Researcher: The target is an AraC effector-binding domain-containing protein from Tumebacillus, possibly just one domain of it. A 63-residue minibinder meets it at a site of helices, strands and loops, rich in aromatic residues.

Target sequence: MMEPKVVTKNSMKLVGIAWSGAYADAKEIPALWIDFVARAEEISERVSPEAFISPCHGRQTEFTCYLTAEVADFTTFPEGMKGITIPAQTYVQITHRGPMTAVEATYTRLYRWIEENGYQPNRAELWLEVYDERYNSAKHDPNRAENEYDIFMPIIEKQG

Starting binder: KKTKEEVRKMADEKYDKLRKEFEERMEERKKNGEDDDDDEEILEKFQQKLVFIFRPYYFYYVR

The two are predicted to dock like this:
């Protein structure tokens, strides 16, 4: 439904926790969200109280993601949390709309659009998932057709 | 509000279902004599699917 688009985002400061593991261990991530969300109020200077950002990086056998909130400035970090800075850069944005079980199709559309429009993912950078009031799993059924969240894939021009 | 244990149980059950579906697909391919050169790509896509499904949209509900 929504078309991918090229956007430039300013640098962001994020505070949260990291997870890394094999792809089969991804089933551990939902419980980590519970831990993080329960502590999100400990994070000072949050830009938006309803929004969480999950930077991600995938390798051949290992996946890394962060569970974070954006802050205006780094202050004292809550215990067990750290800060990361995402550089100002260009992305292709797509908005997922629908049940979370359909997210794979949204990523397929995103990668196809990137390829067809002369880009490639910038694999040196993290891609971002941005959750906000359009989908908050504390409030919304993940199977709900009206759920929305944004995916930002960092890009560079395709070589060759 | 779901506890961490309830979420882990839900995630384990969903993983087991996905794994079983994947194994049945691979067994069907073997039985039908399909080209096993594609098996590595199919496995890779299955692994990526796990991340898309479990990248967390399940946290506790207020109740």
């Amino acid at each position: 439904m929504m078309e991918p688009k090229v956007v430039t985002k300013n640098s962001m400061k994020l505070v949260g926790i990291a997870w890394s593991g094999a792809y089969a261990d991804a089933k551990e991530i939902p419980a980590l969200w519970i831990d993080f969300v329960a502590r999100a109020e400990e994070i000072s200077e949050r830009v938006s109280p309803e929004a969480f950002i999950s930077p991600c990086h995938g390798r051949q056998t290992e996946f890394t993601c962060y569970l974070t909130a954006e802050v205006a400035d780094f202050t004292t970090f809550p215990e067990g949390m750290k800060g990361i800075t995402i550089p100002a850069q260009t992305y292709v944005q797509i908005t997922h709309r629908g049940p979370m079980t359909a997210v794979e199709a949204t990523y397929t559309r995103l990668y196809r659009w990137i390829e067809e429009n002369g880009y490639q993912p910038n694999r040196a950078e993290l891609w971002l998932e941005v959750y906000d009031e359009r989908y908050n799993s504390a409030k919304h059924d993940p199977n709900r057709a009206e759920n929305e969240y944004d995916i930002f894939m960092p890009i560079i021009e395709k070589q060759g | 509000k779901k506890t961490k244990e309830e979420v882990r149980k839900m995630a384990d059950e969903k993983y087991d279902k996905l794994r079983k579906e994947f194994e049945e697909r691979m067994e069907e391919r073997k039985k039908n004599g399909e080209d096993d050169d594609d098996d590595e790509e199919i496995l890779e896509k299955f692994q990526q699917k796990l991340v898309f499904i479990f990248r967390p949209y399940y946290f506790y509900y207020v109740r």

Modeller: The binder touches that site with two helices. Every structure and binding outcome here is a computed prediction, not a measurement. Each variant is compared with the incumbent, the best design so far.

Researcher: Binder L50, in the second helix, rests on target A24. Does L50F help or hurt?

Modeller: It is predicted to hurt. No reliable pose emerges, so its contacts are unknown. A rigid ring may fit poorly where leucine sits.

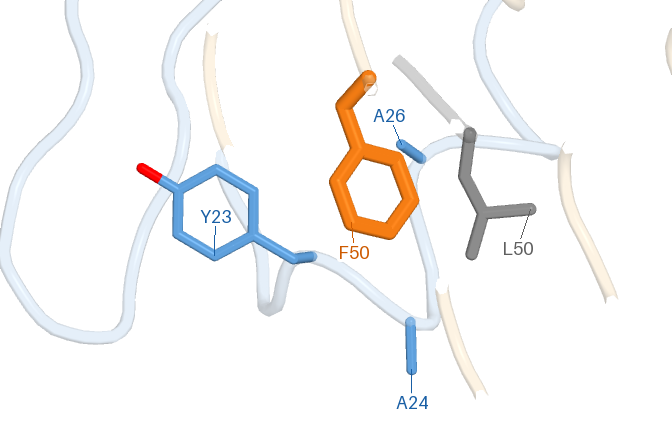
Close-up of L50F with target Y23, A24 and A26, showing the old side chain in gray, the new in orange and target residues in blue. The close-ups each come from a single predicted structure, whose polar contacts are dashed; a bond that most other predictions lack is treated as absent in the text.

Researcher: Binder F54 lies against target A26, K27 and P30. Is F54H harmful or helpful to the complex?

Modeller: Harmful, by prediction, and the binder's placement becomes uncertain. Histidine is smaller and more polar, so it probably covers this largely nonpolar patch less well.

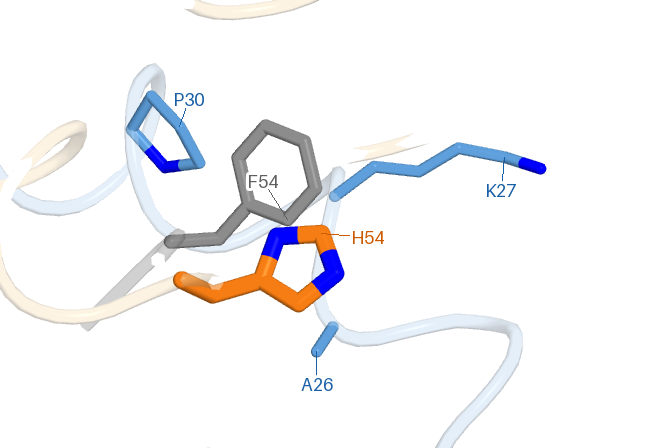
F54H with target A26, K27 and P30.

Researcher: In the first helix, binder K4 touches target I34 and D35, forming a salt bridge with the latter. Is K4I likely to harm binding?

Modeller: No, likely neutral. Isoleucine keeps only the I34 contact, suggesting the salt bridge is dispensable. The incumbent stays.

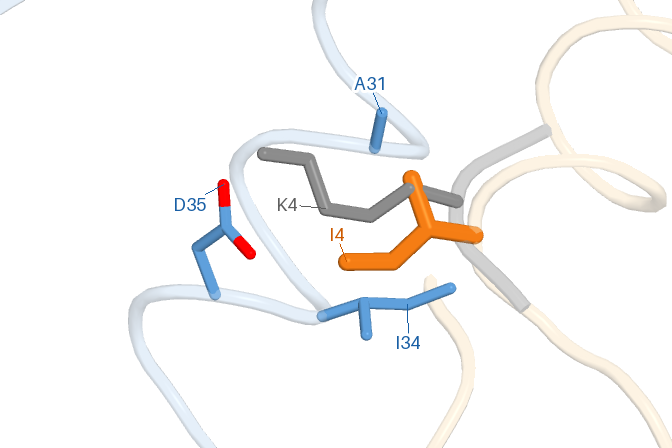
K4I with target A31, I34 and D35.

Researcher: Binder R55 contacts target C56 and F63 and forms a salt bridge with E129. What is the predicted consequence of R55Q?

Modeller: Improvement, and a large one, making this the incumbent. The pose shifts. Glutamine hydrogen-bonds to target S54 and E129, makes a backbone hydrogen bond with W33, and packs against C56, F63 and C65. Binder Y57 gains contacts with target W33, V37 and Y131. A shorter, neutral polar side chain may let the helix seat better.

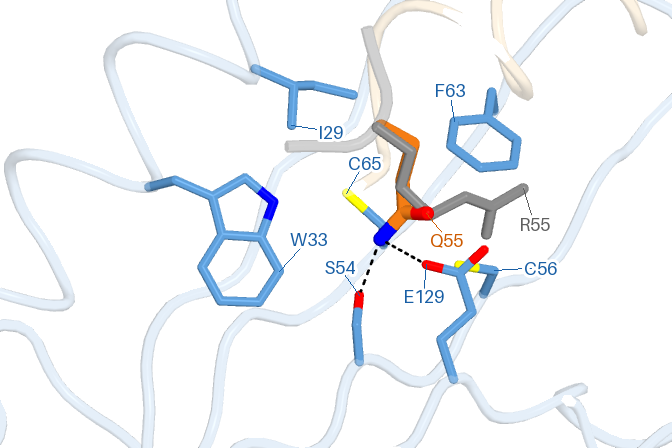
R55Q with target I29, W33, S54, C56, F63, C65 and E129.

Researcher: Binder A11, in the first helix, sits against target K27. Does A11Q help or hurt?

Modeller: It hurts badly in the prediction, leaving no trustworthy pose. The helix may pass too close to the target to admit a longer side chain.

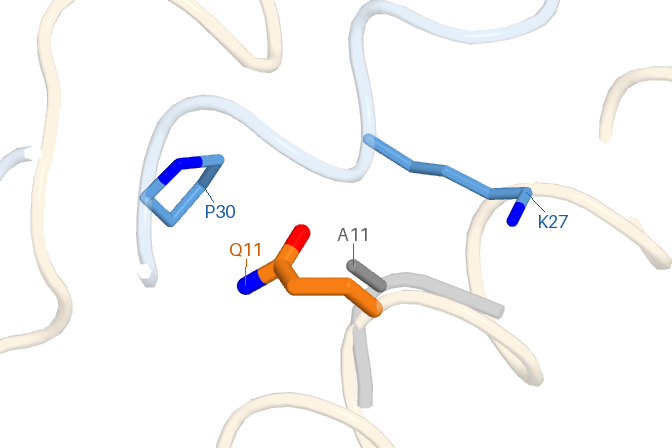
A11Q with target K27 and P30.

Researcher: One turn along, binder Y15 covers target A24 and K27. Is Y15L harmful or helpful?

Modeller: Very harmful, as modelled, with no dependable placement. Leucine probably cannot replace the broad ring lying against the lysine's hydrocarbon stem.

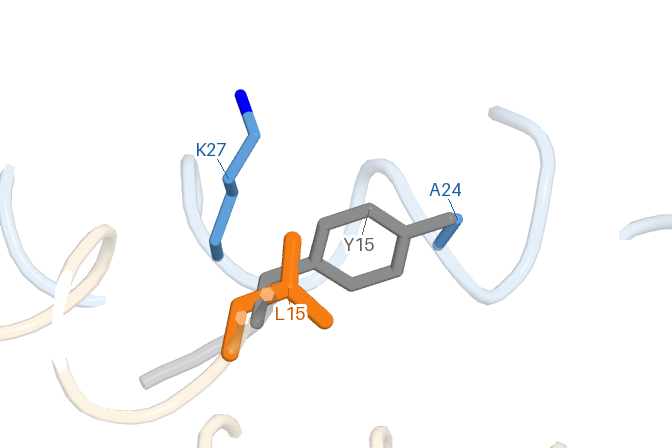
Y15L with target A24 and K27.

Researcher: Back at binder A11, against target K27, is A11D likely to be harmful?

Modeller: Yes, likely very harmful. Aspartate could in principle pair with lysine, but no convincing complex forms. Together with glutamine, this suggests that the spot needs something small and nonpolar.

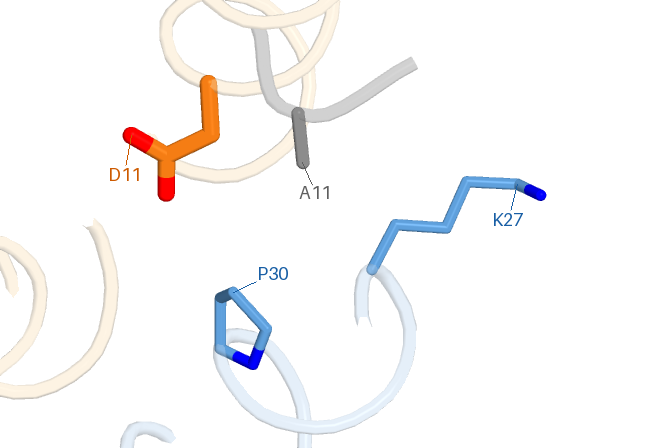
A11D with target K27 and P30.

Researcher: In the incumbent, binder L50 rests on target Y23. How would you sum up L50A?

Modeller: A steep predicted decline, with the pose unresolved. Alanine presumably leaves too little surface to meet the tyrosine.

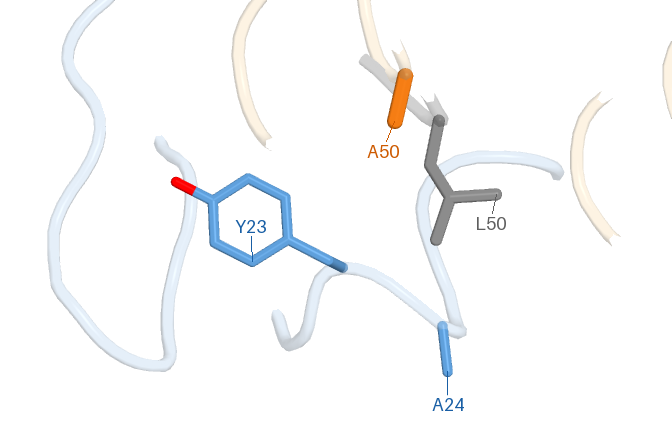
L50A with target Y23 and A24.

Researcher: Binder Y61, late in the second helix, touches target P142. Does Y61K help or hurt?

Modeller: The prediction is that it hurts. Lysine finds no stable partner. Binder Q55 and P56 gain packing on target E129 and Y131 respectively, while Q55 loses C65. Giving up an aromatic ring against proline may explain the cost.

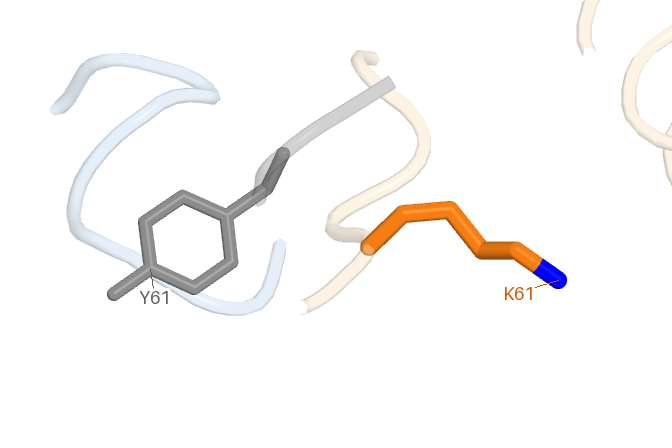
Y61K, with the old binder laid onto the new pose and no target residue near enough to draw.

Researcher: Binder P56 only grazes target W33, M100, V103, E129, Y131 and Y149. Is P56A harmful or helpful?

Modeller: Predicted to be very helpful, so it joins R55Q in the incumbent. The pose moves, and A56 packs against target Y149 and makes backbone hydrogen bonds with Y131 and Y135. Binder F52 gains target V103 and binder Y57 gains M100, although binder V7 loses P30 and Q55 loses C56. Removing proline's ring frees a backbone NH and eases a constraint on the helix, which plausibly permits the closer fit.

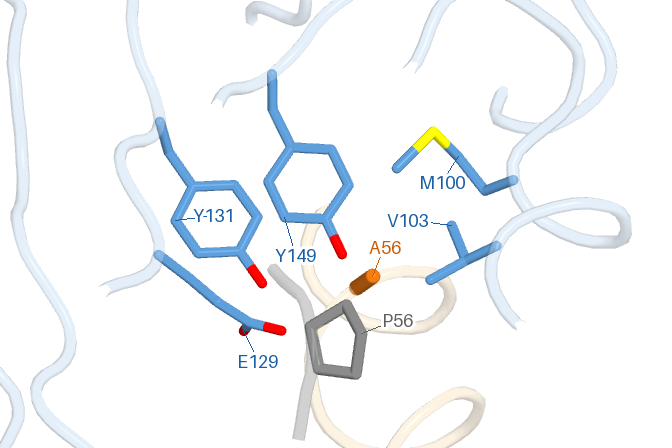
P56A with target M100, V103, E129, Y131 and Y149.

Researcher: Binder F52 now lies on target V103, E104 and Y107. Is F52R likely to be harmful?

Modeller: No, likely beneficial, and it is carried forward too. Arginine keeps V103 and Y107, probably through its long stem. Binder Y60 gains target Y135 and S137, and binder D12 gains K27, while binder R63 loses packing on S137. No salt bridge to target E104 appears, so the gain may be indirect.

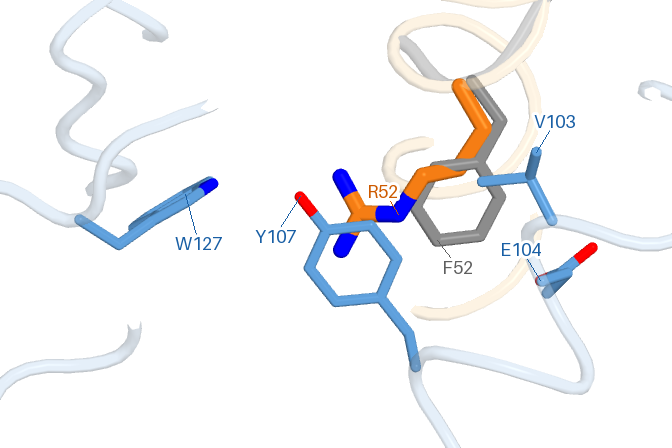
F52R with target V103, E104, Y107 and W127.

Researcher: Binder L50 still leans on target Y23. What is the verdict on L50W?

Modeller: Decline, and a severe one in the prediction. The binder has no credible placement. Like phenylalanine, tryptophan may be the wrong size and shape here.

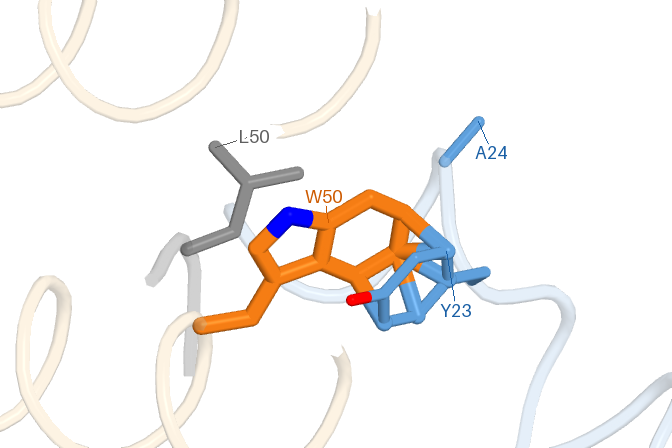
L50W with target Y23 and A24.

Researcher: Binder V7, in the first helix, meets target I34. Does V7A help or hurt?

Modeller: It is expected to hurt greatly. Alanine hardly reaches I34, and binder K4, D12 and R52 lose target A31, K27 and V103 respectively. There are new contacts from binder Q55 to target C65 and binder F59 to S137, but valine's branches seem important for steadying the first helix.

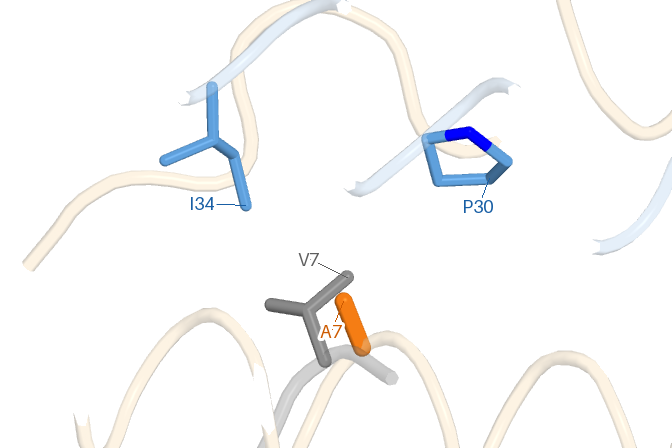
V7A with target P30 and I34.

Researcher: Binder Q55 now touches target I29 and hydrogen-bonds to W33 and S54. Is the reversion Q55R harmful or helpful?

Modeller: Strongly harmful, as computed. Arginine restores the salt bridge to target E129 and contacts I29, W33, S54, F63 and C65. However, binder A56 loses its hydrogen bond to target Y131, binder Y60 its packing on Y135, and binder R63 its hydrogen bond to E50. The longer side chain seems to win local contacts at the expense of the rest of the helix.

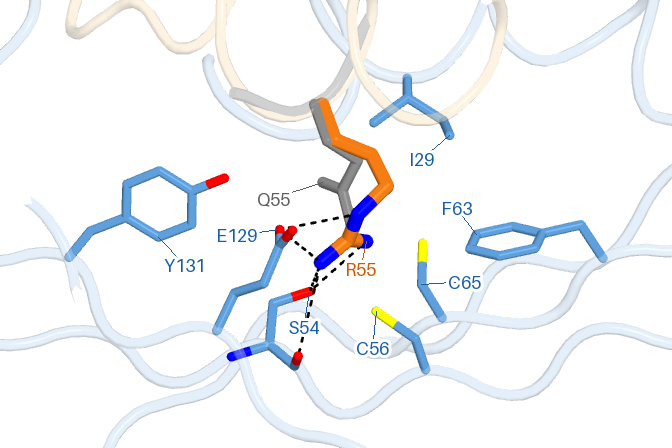
Q55R with target I29, S54, C56, F63, C65, E129 and Y131.

Researcher: Is L50N likely to be harmful, given binder L50's contact with target Y23?

Modeller: Yes, likely very harmful, and no pose can be trusted. Asparagine is near leucine in size but polar, so hydrophobic character probably matters as well as shape.

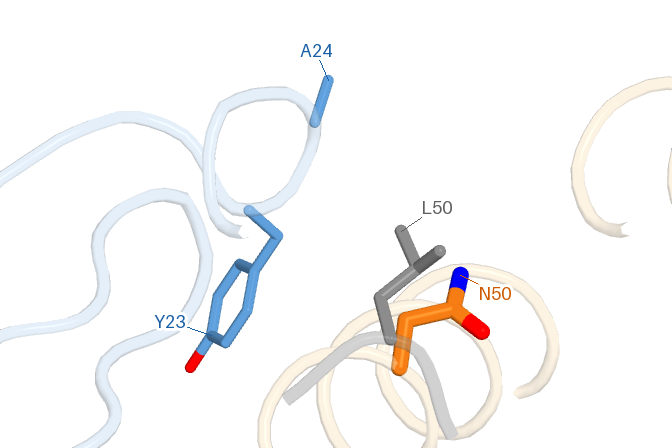
L50N with target Y23 and A24.

Researcher: And L50A on the present incumbent, at that same contact with target Y23: what is the consequence?

Modeller: Again a steep predicted decline, without a settled pose. The substitutions adopted since apparently cannot make up for leucine's lost packing.

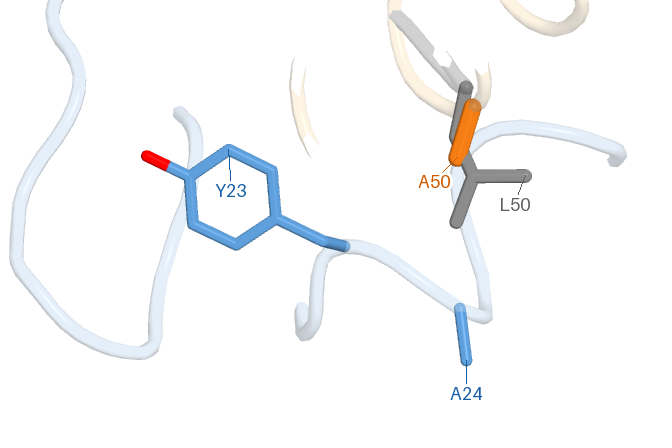
L50A, laid onto the earlier design's pose, with target Y23 and A24.

Researcher: Which design comes out best overall?

Modeller: F52R+R55Q+P56A, predicted to be far better than the start, with a confidently modelled interface.

Its sequence: KKTKEEVRKMADEKYDKLRKEFEERMEERKKNGEDDDDDEEILEKFQQKLVRIFQAYYFYYVR

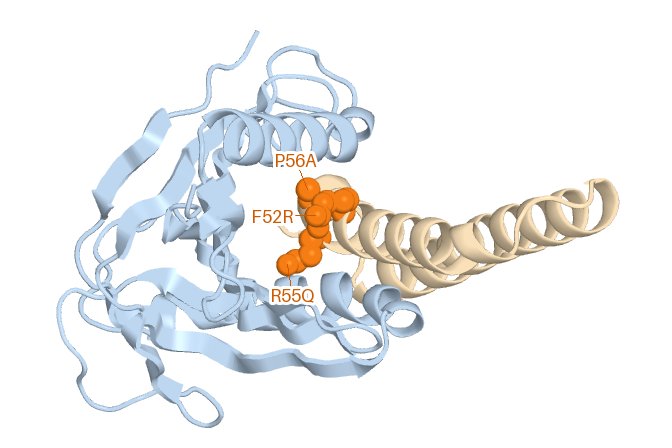
The whole final complex, with the target pale blue, the binder pale orange and side chains that differ from the start as orange spheres.

Researcher: So what does this target want from a binder?

Modeller: Against the target stretch from Y23 to I34, the predictions favor well-fitted, mostly nonpolar side chains: valine at binder position 7, a small alanine at 11, tyrosine at 15, leucine at 50 and phenylalanine at 54. Leucine outperforms the larger, smaller and polar replacements tried.

Further along the second helix, they favor arginine at binder 52 against target V103 and Y107, neutral glutamine at 55 bonding to target W33 and S54, and alanine at 56, with its backbone available to target Y131 and Y135. Tyrosine is preferred to lysine at binder 61. Binder Y57, F59, Y60, V62 and R63 also line the modelled interface, but no variant tests them.

The predictions argue against proline at binder 56, larger polar residues at 11, and trimming 7, 15 or 50. Salt bridges alone are a poor guide: the one from binder K4 appears expendable, and the one from R55 comes with much weaker predicted binding.